The target is the bacterial putative septation protein SpoVG: MEITKVIVRLVDMNKVRAVASVTFDEELVVHNMRIVEGDRGLFVAMPSRKLPNGEYRDVAHPINTEARERIQNAVLNEYEFVKAAARTKDGVGDKRVEEKKGGEDKIDFLDKEEGETAK

The starting design is an 85-residue minibinder: NKKVEIYRSILYSRAEILKSRIKELRPYMDDEELMLLSNALNDYEYMLEEYGADEKNIDKVYDFASHRYSFMDSFLKEIEERAAQ

Predicted structure:
Amino acid sequence: MEITKVIVRLVDMNKVRAVASVTFDEELVVHNMRIVEGDRGLFVAMPSRKLPNGEYRDVAHPINTEARERIQNAVLNEYEFVKAAARTKDGVGDKRVEEKKGGEDKIDFLDKEEGETAK
Amino acid sequence: NKKVEIYRSILYSRAEILKSRIKELRPYMDDEELMLLSNALNDYEYMLEEYGADEKNIDKVYDFASHRYSFMDSFLKEIEERAAQ
Repeated sequence: MEITKVIVRLVDMNKVRAVASVTFDEELVVHNMRIVEGDRGLFVAMPSRKLPNGEYRDVAHPINTEARERIQNAVLNEYEFVKAAARTKDGVGDKRVEEKKGGEDKIDFLDKEEGETAK
Repeated sequence: NKKVEIYRSILYSRAEILKSRIKELRPYMDDEELMLLSNALNDYEYMLEEYGADEKNIDKVYDFASHRYSFMDSFLKEIEERAAQ
């Protein structure tokens, strides 16, 4: 089973940095994988749904170490690429996904030349 | 193999601790927190089954499981501190 496409979309939510989809053998896509930031680094969480009893169950998951490794490497490599591309397009970002409760001030990296007033 | 037995004992002990902590702190979690912790615990438990089924990958399985344990342990400590205030 071969990974034939990975799409990553950056988000900024509690512990979640991106959402991903993975296409296998050009035939099957799995949506809603999440890139999660823990204290030891990033990992990929598989999609899950809430059962009527309140517990969560994975919709899809790898069943061996090689598959788990392959999925994680493919998704995290694409995440790094998308993240790097977003940094080079600073100031052109899309703000469709936004948390209302911003706790941190961010310094703009845009300016440096002069530019004054008026945006 | 002594290494296999030691790692197995550690992984199973961690699973019991995690289940107990999640159950205890569940009333203090919102839906997203419960989802993230539940997903990580489910993945950890899948890795326990892989450990028992394929001993050739013990180091990789242990590493993956330890990443999930560390995430859950840290996250549960945050929730516990919040619940105590």

The binder meets SpoVG mainly through two helices. Helix 2 runs from target Lys50 and Tyr56 past Asp58 and His61 to Arg68. Helix 3 runs from target Thr65 and Glu69 across Phe43 to Val36 and Lys15. Both chains have an Arg68.

All complexes here are modelled and all outcomes computed, not measured. Each round mutates the template, the best design so far, and is compared with it.

## Round 1: R26L/F64Y

Binder Arg26, in helix 1, only grazes target Asn53 and Gly54, while Phe64 in helix 3 rests on target Thr65, Arg68 and Glu69. What does R26L/F64Y do?

Result: The calculation strongly disfavors the pair. Tyr64 hydrogen-bonds to target Glu69 but leaves Thr65, and binder Glu50 loses its salt bridge to target Arg68. The hydroxyl may disturb the packing, though either mutation could be responsible.

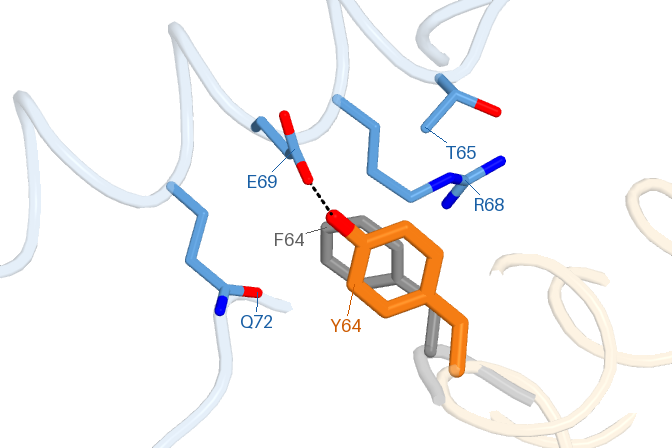
F64Y with target Thr65, Arg68 and Glu69, showing the old side chain in gray, the new in orange and target residues in blue. Dashes in these pictures mark polar contacts in a single prediction; the text goes by what most predictions agree on, which may be fewer bonds.

## Round 2: F71L/F75Y

In helix 3, Phe71 lies against target Lys15, Val36 and Phe43, and Phe75 also meets that lysine. How does F71L/F75Y fare?

Result: The modelled interface deteriorates sharply. The binder can no longer be placed reliably, so its contacts cannot be read. One or both phenylalanines probably help seat the helix.

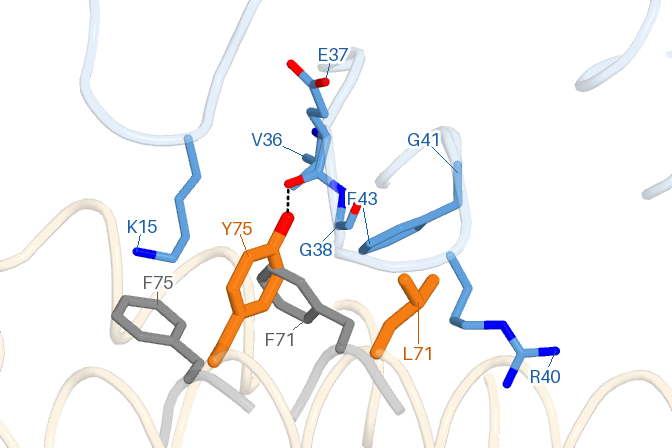
F71L/F75Y with target Lys15, Val36 and Phe43.

## Round 3: R68Y

Binder Arg68, in helix 3, leans on target Phe43. What happens when R68Y puts a ring there?

Result: The mutation is strongly disfavored. Tyr68 keeps that contact and hydrogen-bonds to target Arg68 and the Val44 backbone, while binder Glu50 loses its salt bridge. Accommodating the rigid ring may cost more than the new bonds return.

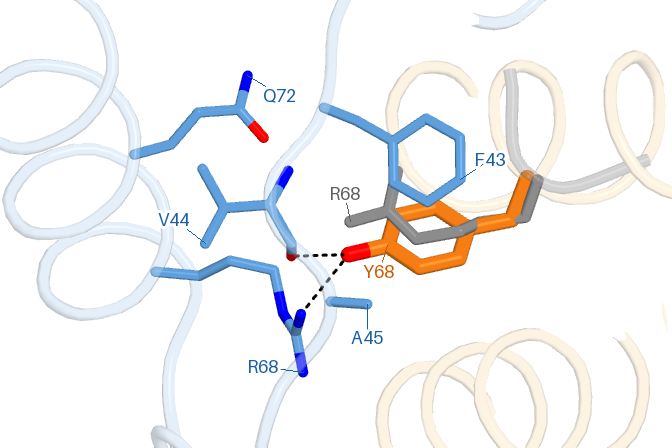
R68Y with target Phe43, Val44 and Arg68.

## Round 4: A15I/E50M

Ala15 in helix 1 has no lasting contact with the target. Glu50 in helix 2 touches target Ile63 and Asn64 and pairs with target Arg68. What follows from A15I/E50M?

Result: The modelled interface deteriorates. Neither new side chain engages the target steadily, and binder Met47 comes off target Arg68. The cost could come from these losses or from isoleucine's extra bulk within the binder.

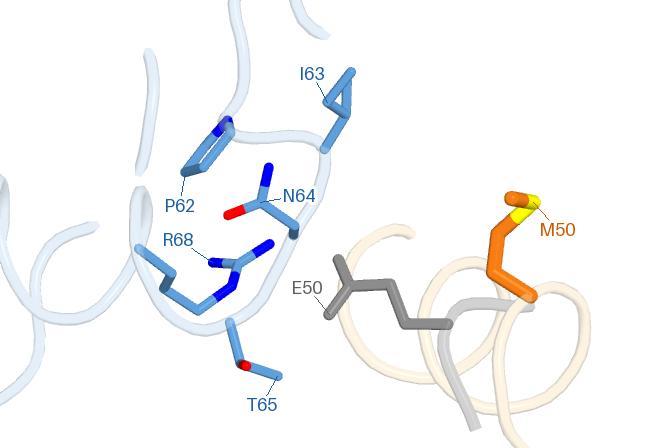
E50M with target Ile63, Asn64 and Arg68.

## Round 5: F75D

Binder Phe75 lies against target Lys15. How does F75D, which offers the lysine an opposite charge, compare?

Result: The calculation disfavors it by a wide margin. Asp75 does form the salt bridge, but binder Phe71 loses its hold on target Lys15. Covering the lysine's hydrocarbon stem seems more valuable than pairing with its charge.

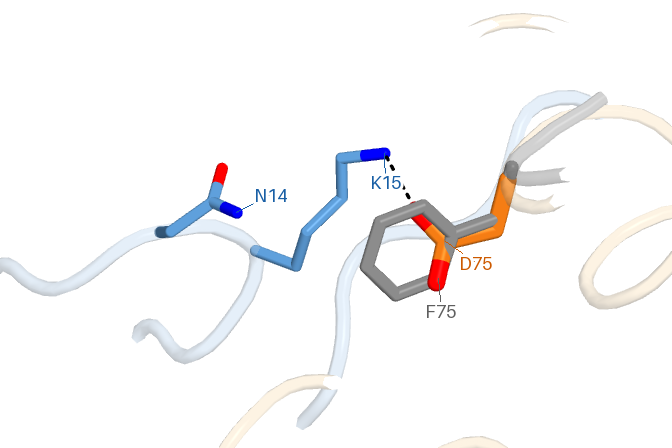
F75D with target Asn14 and Lys15.

## Round 6: M35G

Met35 in helix 2 nestles against target Arg34 and Tyr56. What is the effect of M35G?

Result: The modelled interface deteriorates greatly. Gly35 merely brushes target Tyr56 and no longer reaches Arg34. Lost packing is the likely cause, perhaps compounded by glycine's tendency to loosen helices.

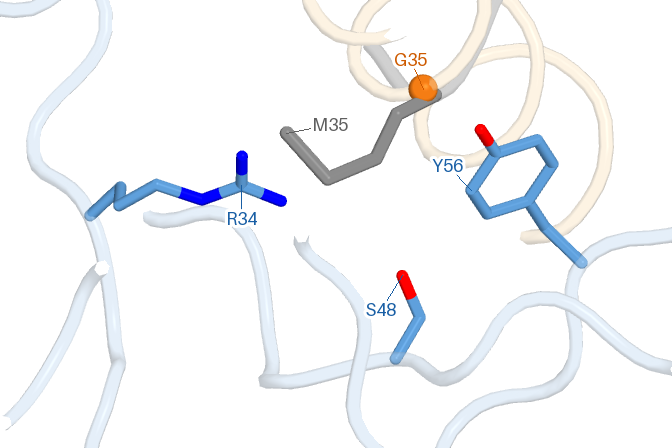
M35G with target Arg34 and Tyr56.

## Round 7: L34R/F71L

Leu34 in helix 2 sits on target Tyr56, and binder Phe71 spans target Lys15, Val36 and Phe43. What does L34R/F71L bring?

Result: This pair is heavily disfavored. The new arginine hardly reaches target Tyr56, and Leu71 retains only target Phe43. Nonpolar contact thins at both sites, and either loss could explain the outcome.

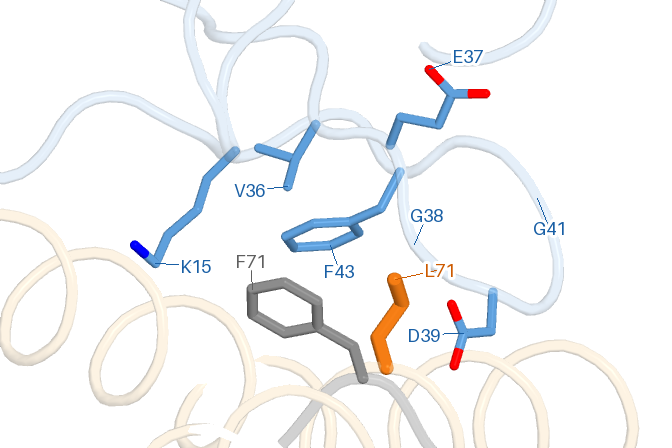
F71L with target Lys15, Val36 and Phe43.

## Round 8: S38A/K60T

Ser38 in helix 2 touches target Tyr56. Lys60 in helix 3 lies along target Thr65 and Glu69, forming a salt bridge with the latter. How does S38A/K60T perform?

Result: The calculation strongly disfavors it and finds no dependable arrangement of the complex. Short, neutral threonine cannot supply the salt bridge, which may matter, but S38A could also contribute.

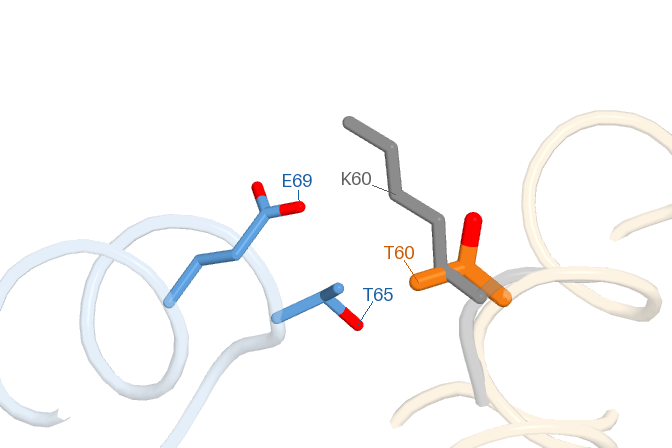
K60T with target Thr65 and Glu69, the variant overlaid on the earlier design's pose.

## Round 9: V61T

Val61 in helix 3 makes only glancing contact with target Thr65. What comes of V61T, which trades a methyl for a hydroxyl?

Result: The modelled interface improves, and V61T enters the template. Thr61 hydrogen-bonds to target Thr65. Because threonine is shaped much like valine, it probably adds this bond with little strain.

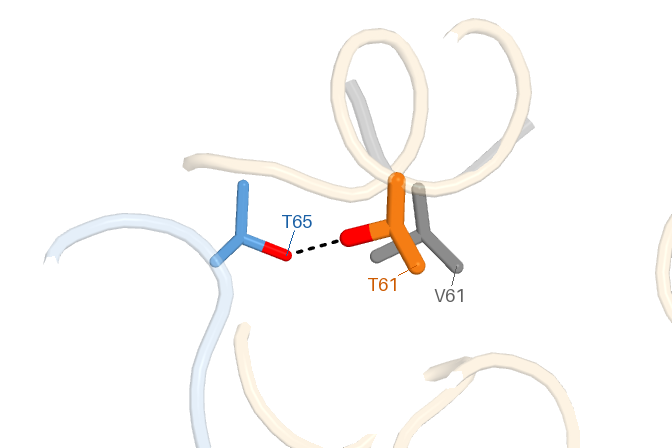
V61T with target Thr65.

## Round 10: M47F/R68H

Met47 in helix 2 rests on target Arg68, and the binder's own Arg68 on target Phe43. How is M47F/R68H judged?

Result: It is strongly disfavored. Both rings keep those partners, and His68 hydrogen-bonds to target Arg68, but binder Asn57 and Thr61 let go of target Thr65. One or both rings may shift the binder off that threonine.

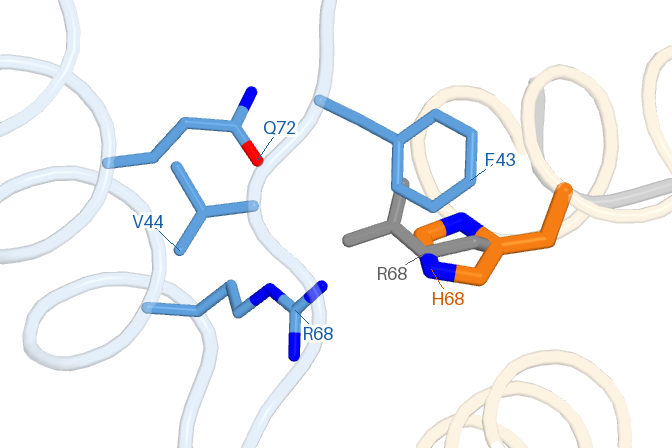
R68H with target Phe43 and Arg68.

## Round 11: E50N

Binder Glu50 now touches target Ile63 and forms a salt bridge with target Arg68. What happens when E50N removes its charge?

Result: The modelled interface is about as good as before, and the template stays. Asn50 has no stable target contact, while binder Tyr46 picks up target Ile63. The salt bridge appears dispensable, so its loss alone is unlikely to explain earlier setbacks.

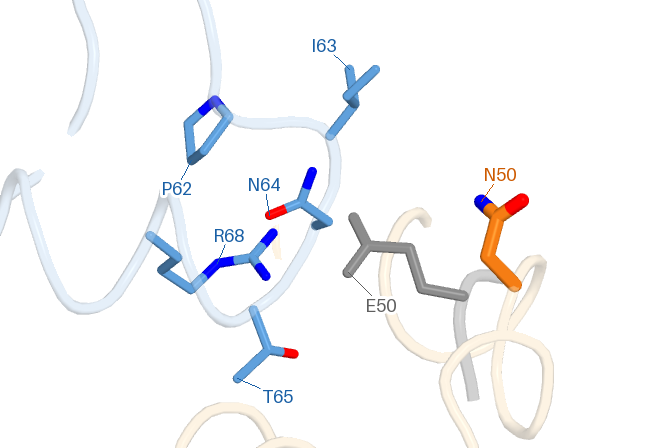
E50N with target Ile63 and Arg68.

## Round 12: Y46R

Tyr46 in helix 2 lies against target Asp58 and His61. What does Y46R do here?

Result: The calculation favors it, and Y46R joins V61T in the template. Arg46 forms a salt bridge with target Asp58 and hydrogen-bonds to His61 while still resting against it. A long, positive side chain plausibly suits the aspartate better than a neutral ring.

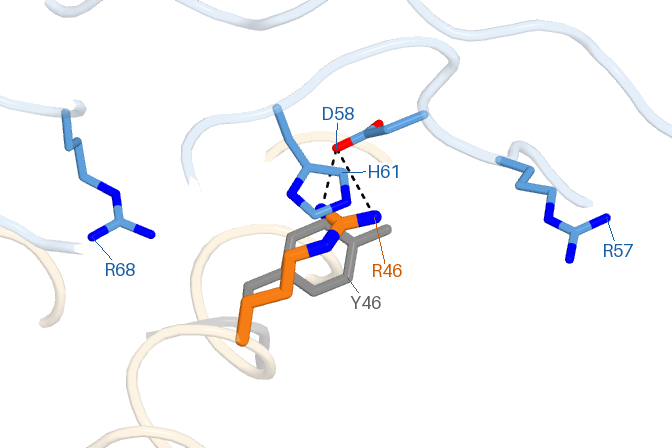
Y46R with target Asp58 and His61.

## Round 13: N39P

In the current template, Asn39 of helix 2 hydrogen-bonds to target Ser48. How does N39P compare?

Result: The modelled interface deteriorates. Pro39 touches target Ser48 and Tyr56, but the hydrogen bond is gone. Proline also lacks a backbone NH and may distort the helix.

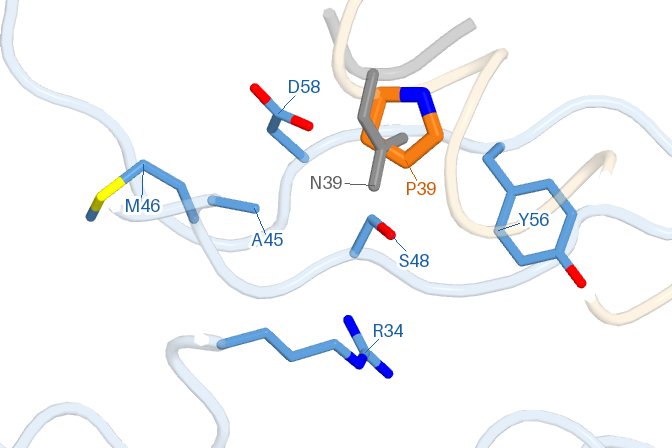
N39P with target Ser48 and Tyr56.

## Round 14: E32M

Glu32 in helix 2 skims target Met13, Asn14 and Val16. What is the effect of making it nonpolar with E32M?

Result: The calculation shows no real preference, and the template keeps Glu32. Met32 settles against target Met13 and Val16, and the contacts do not explain why this brings no gain.

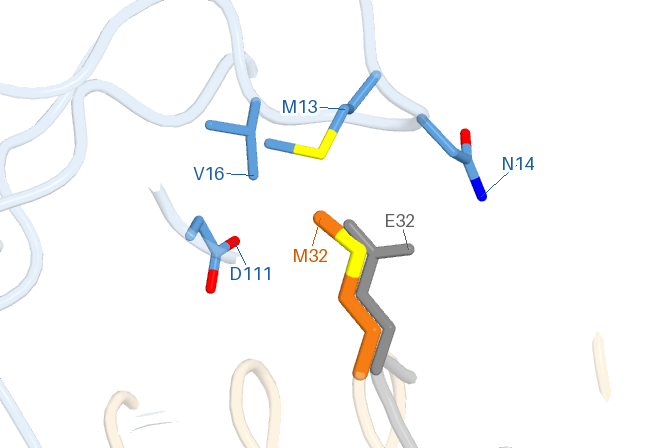
E32M with target Met13, Asn14 and Val16.

## Round 15: N39S/H67L

Binder Asn39 hydrogen-bonds to target Ser48. His67 in helix 3 contacts target Arg40, Gly41 and Phe43, with a hydrogen bond to the Gly41 backbone. What follows from N39S/H67L?

Result: The pair is favored, and both mutations pass into the template. Ser39 hydrogen-bonds to target Asp58 and the Met46 backbone, as Asn39 does in the starting design. Leu67 keeps histidine's packing partners without its hydrogen bond. Serine may fit the polar site better, and leucine may suit target Phe43, but neither is tested alone.

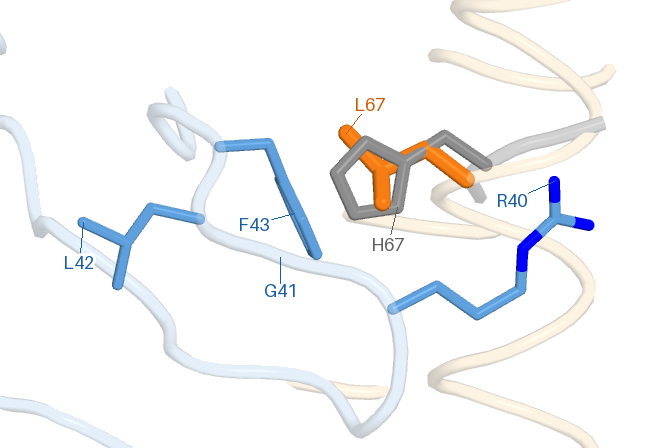
H67L with target Arg40, Gly41 and Phe43.

## Round 16: R46Y/M47F

Binder Arg46 pairs with target Asp58 and touches His61, close to the like charge of target Arg68, on which binder Met47 rests. How does R46Y/M47F fare?

Result: The calculation disfavors it. Tyr46 contacts target Asp58 and His61 without a salt bridge, Phe47 stays on target Arg68, and binder Ser39 loses its hydrogen bonds. Round 12 suggests that giving up the arginine accounts for some of the cost.

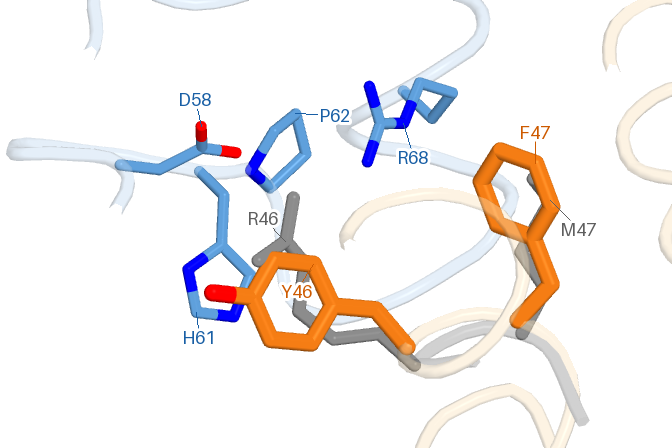
R46Y/M47F with target Asp58, His61 and Arg68.

## Round 17: M47W

Binder Met47 lies against target Arg68. What happens when M47W enlarges it?

Result: The modelled interface deteriorates severely. Trp47 reaches target Thr65 and Arg68, but binder Phe64 loses both, and binder Thr61 loses its hydrogen bond. The large ring seems to crowd out its neighbors, consistent with both disfavored pairs containing M47F.

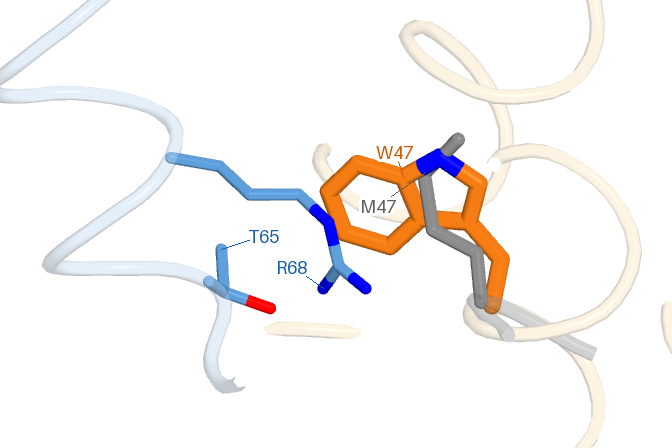
M47W with target Thr65 and Arg68.

## The resulting design

The best design comes from round 15, carries N39S/Y46R/V61T/H67L and is strongly favored over the start by the calculation: NKKVEIYRSILYSRAEILKSRIKELRPYMDDEELMLLSSALNDYERMLEEYGADEKNIDKTYDFASLRYSFMDSFLKEIEERAAQ

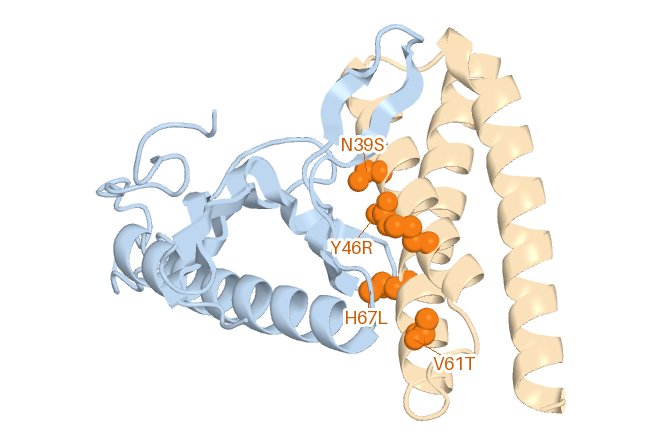
The whole final complex, with the target pale blue, the binder pale orange and side chains that differ from the start as orange spheres.

## What SpoVG wants from a binder

On helix 2, the predictions favor nonpolar Leu34 and Met35 against target Tyr56, and flexible Met47 against target Arg68. Around target Asp58 they favor polar partners: a positive arginine at binder position 46 and, in combination with H67L, a small hydrogen-bonding serine at 39. Binder positions 32 and 50 each tolerate a change without benefit.

On helix 3, the favored design offers a Thr61 hydroxyl to target Thr65 and a positive Lys60 to target Glu69, with binder Phe64 packed alongside. Binder Leu67, Arg68 and Phe71 cover target Phe43, and the rings of Phe71 and Phe75 lie against target Lys15. Salt bridges from binder Asp31, Asp43 and Glu78 to target Lys50, Arg68 and Lys15, respectively, are present but untested.

The predictions argue against glycine at binder position 35, proline at 39, rings at 47 or 68 and aspartate at 75. Leucine at 71 also looks unfavorable, though it is tried only in pairs. Overall, they favor new polar contacts that leave the surrounding packing largely in place.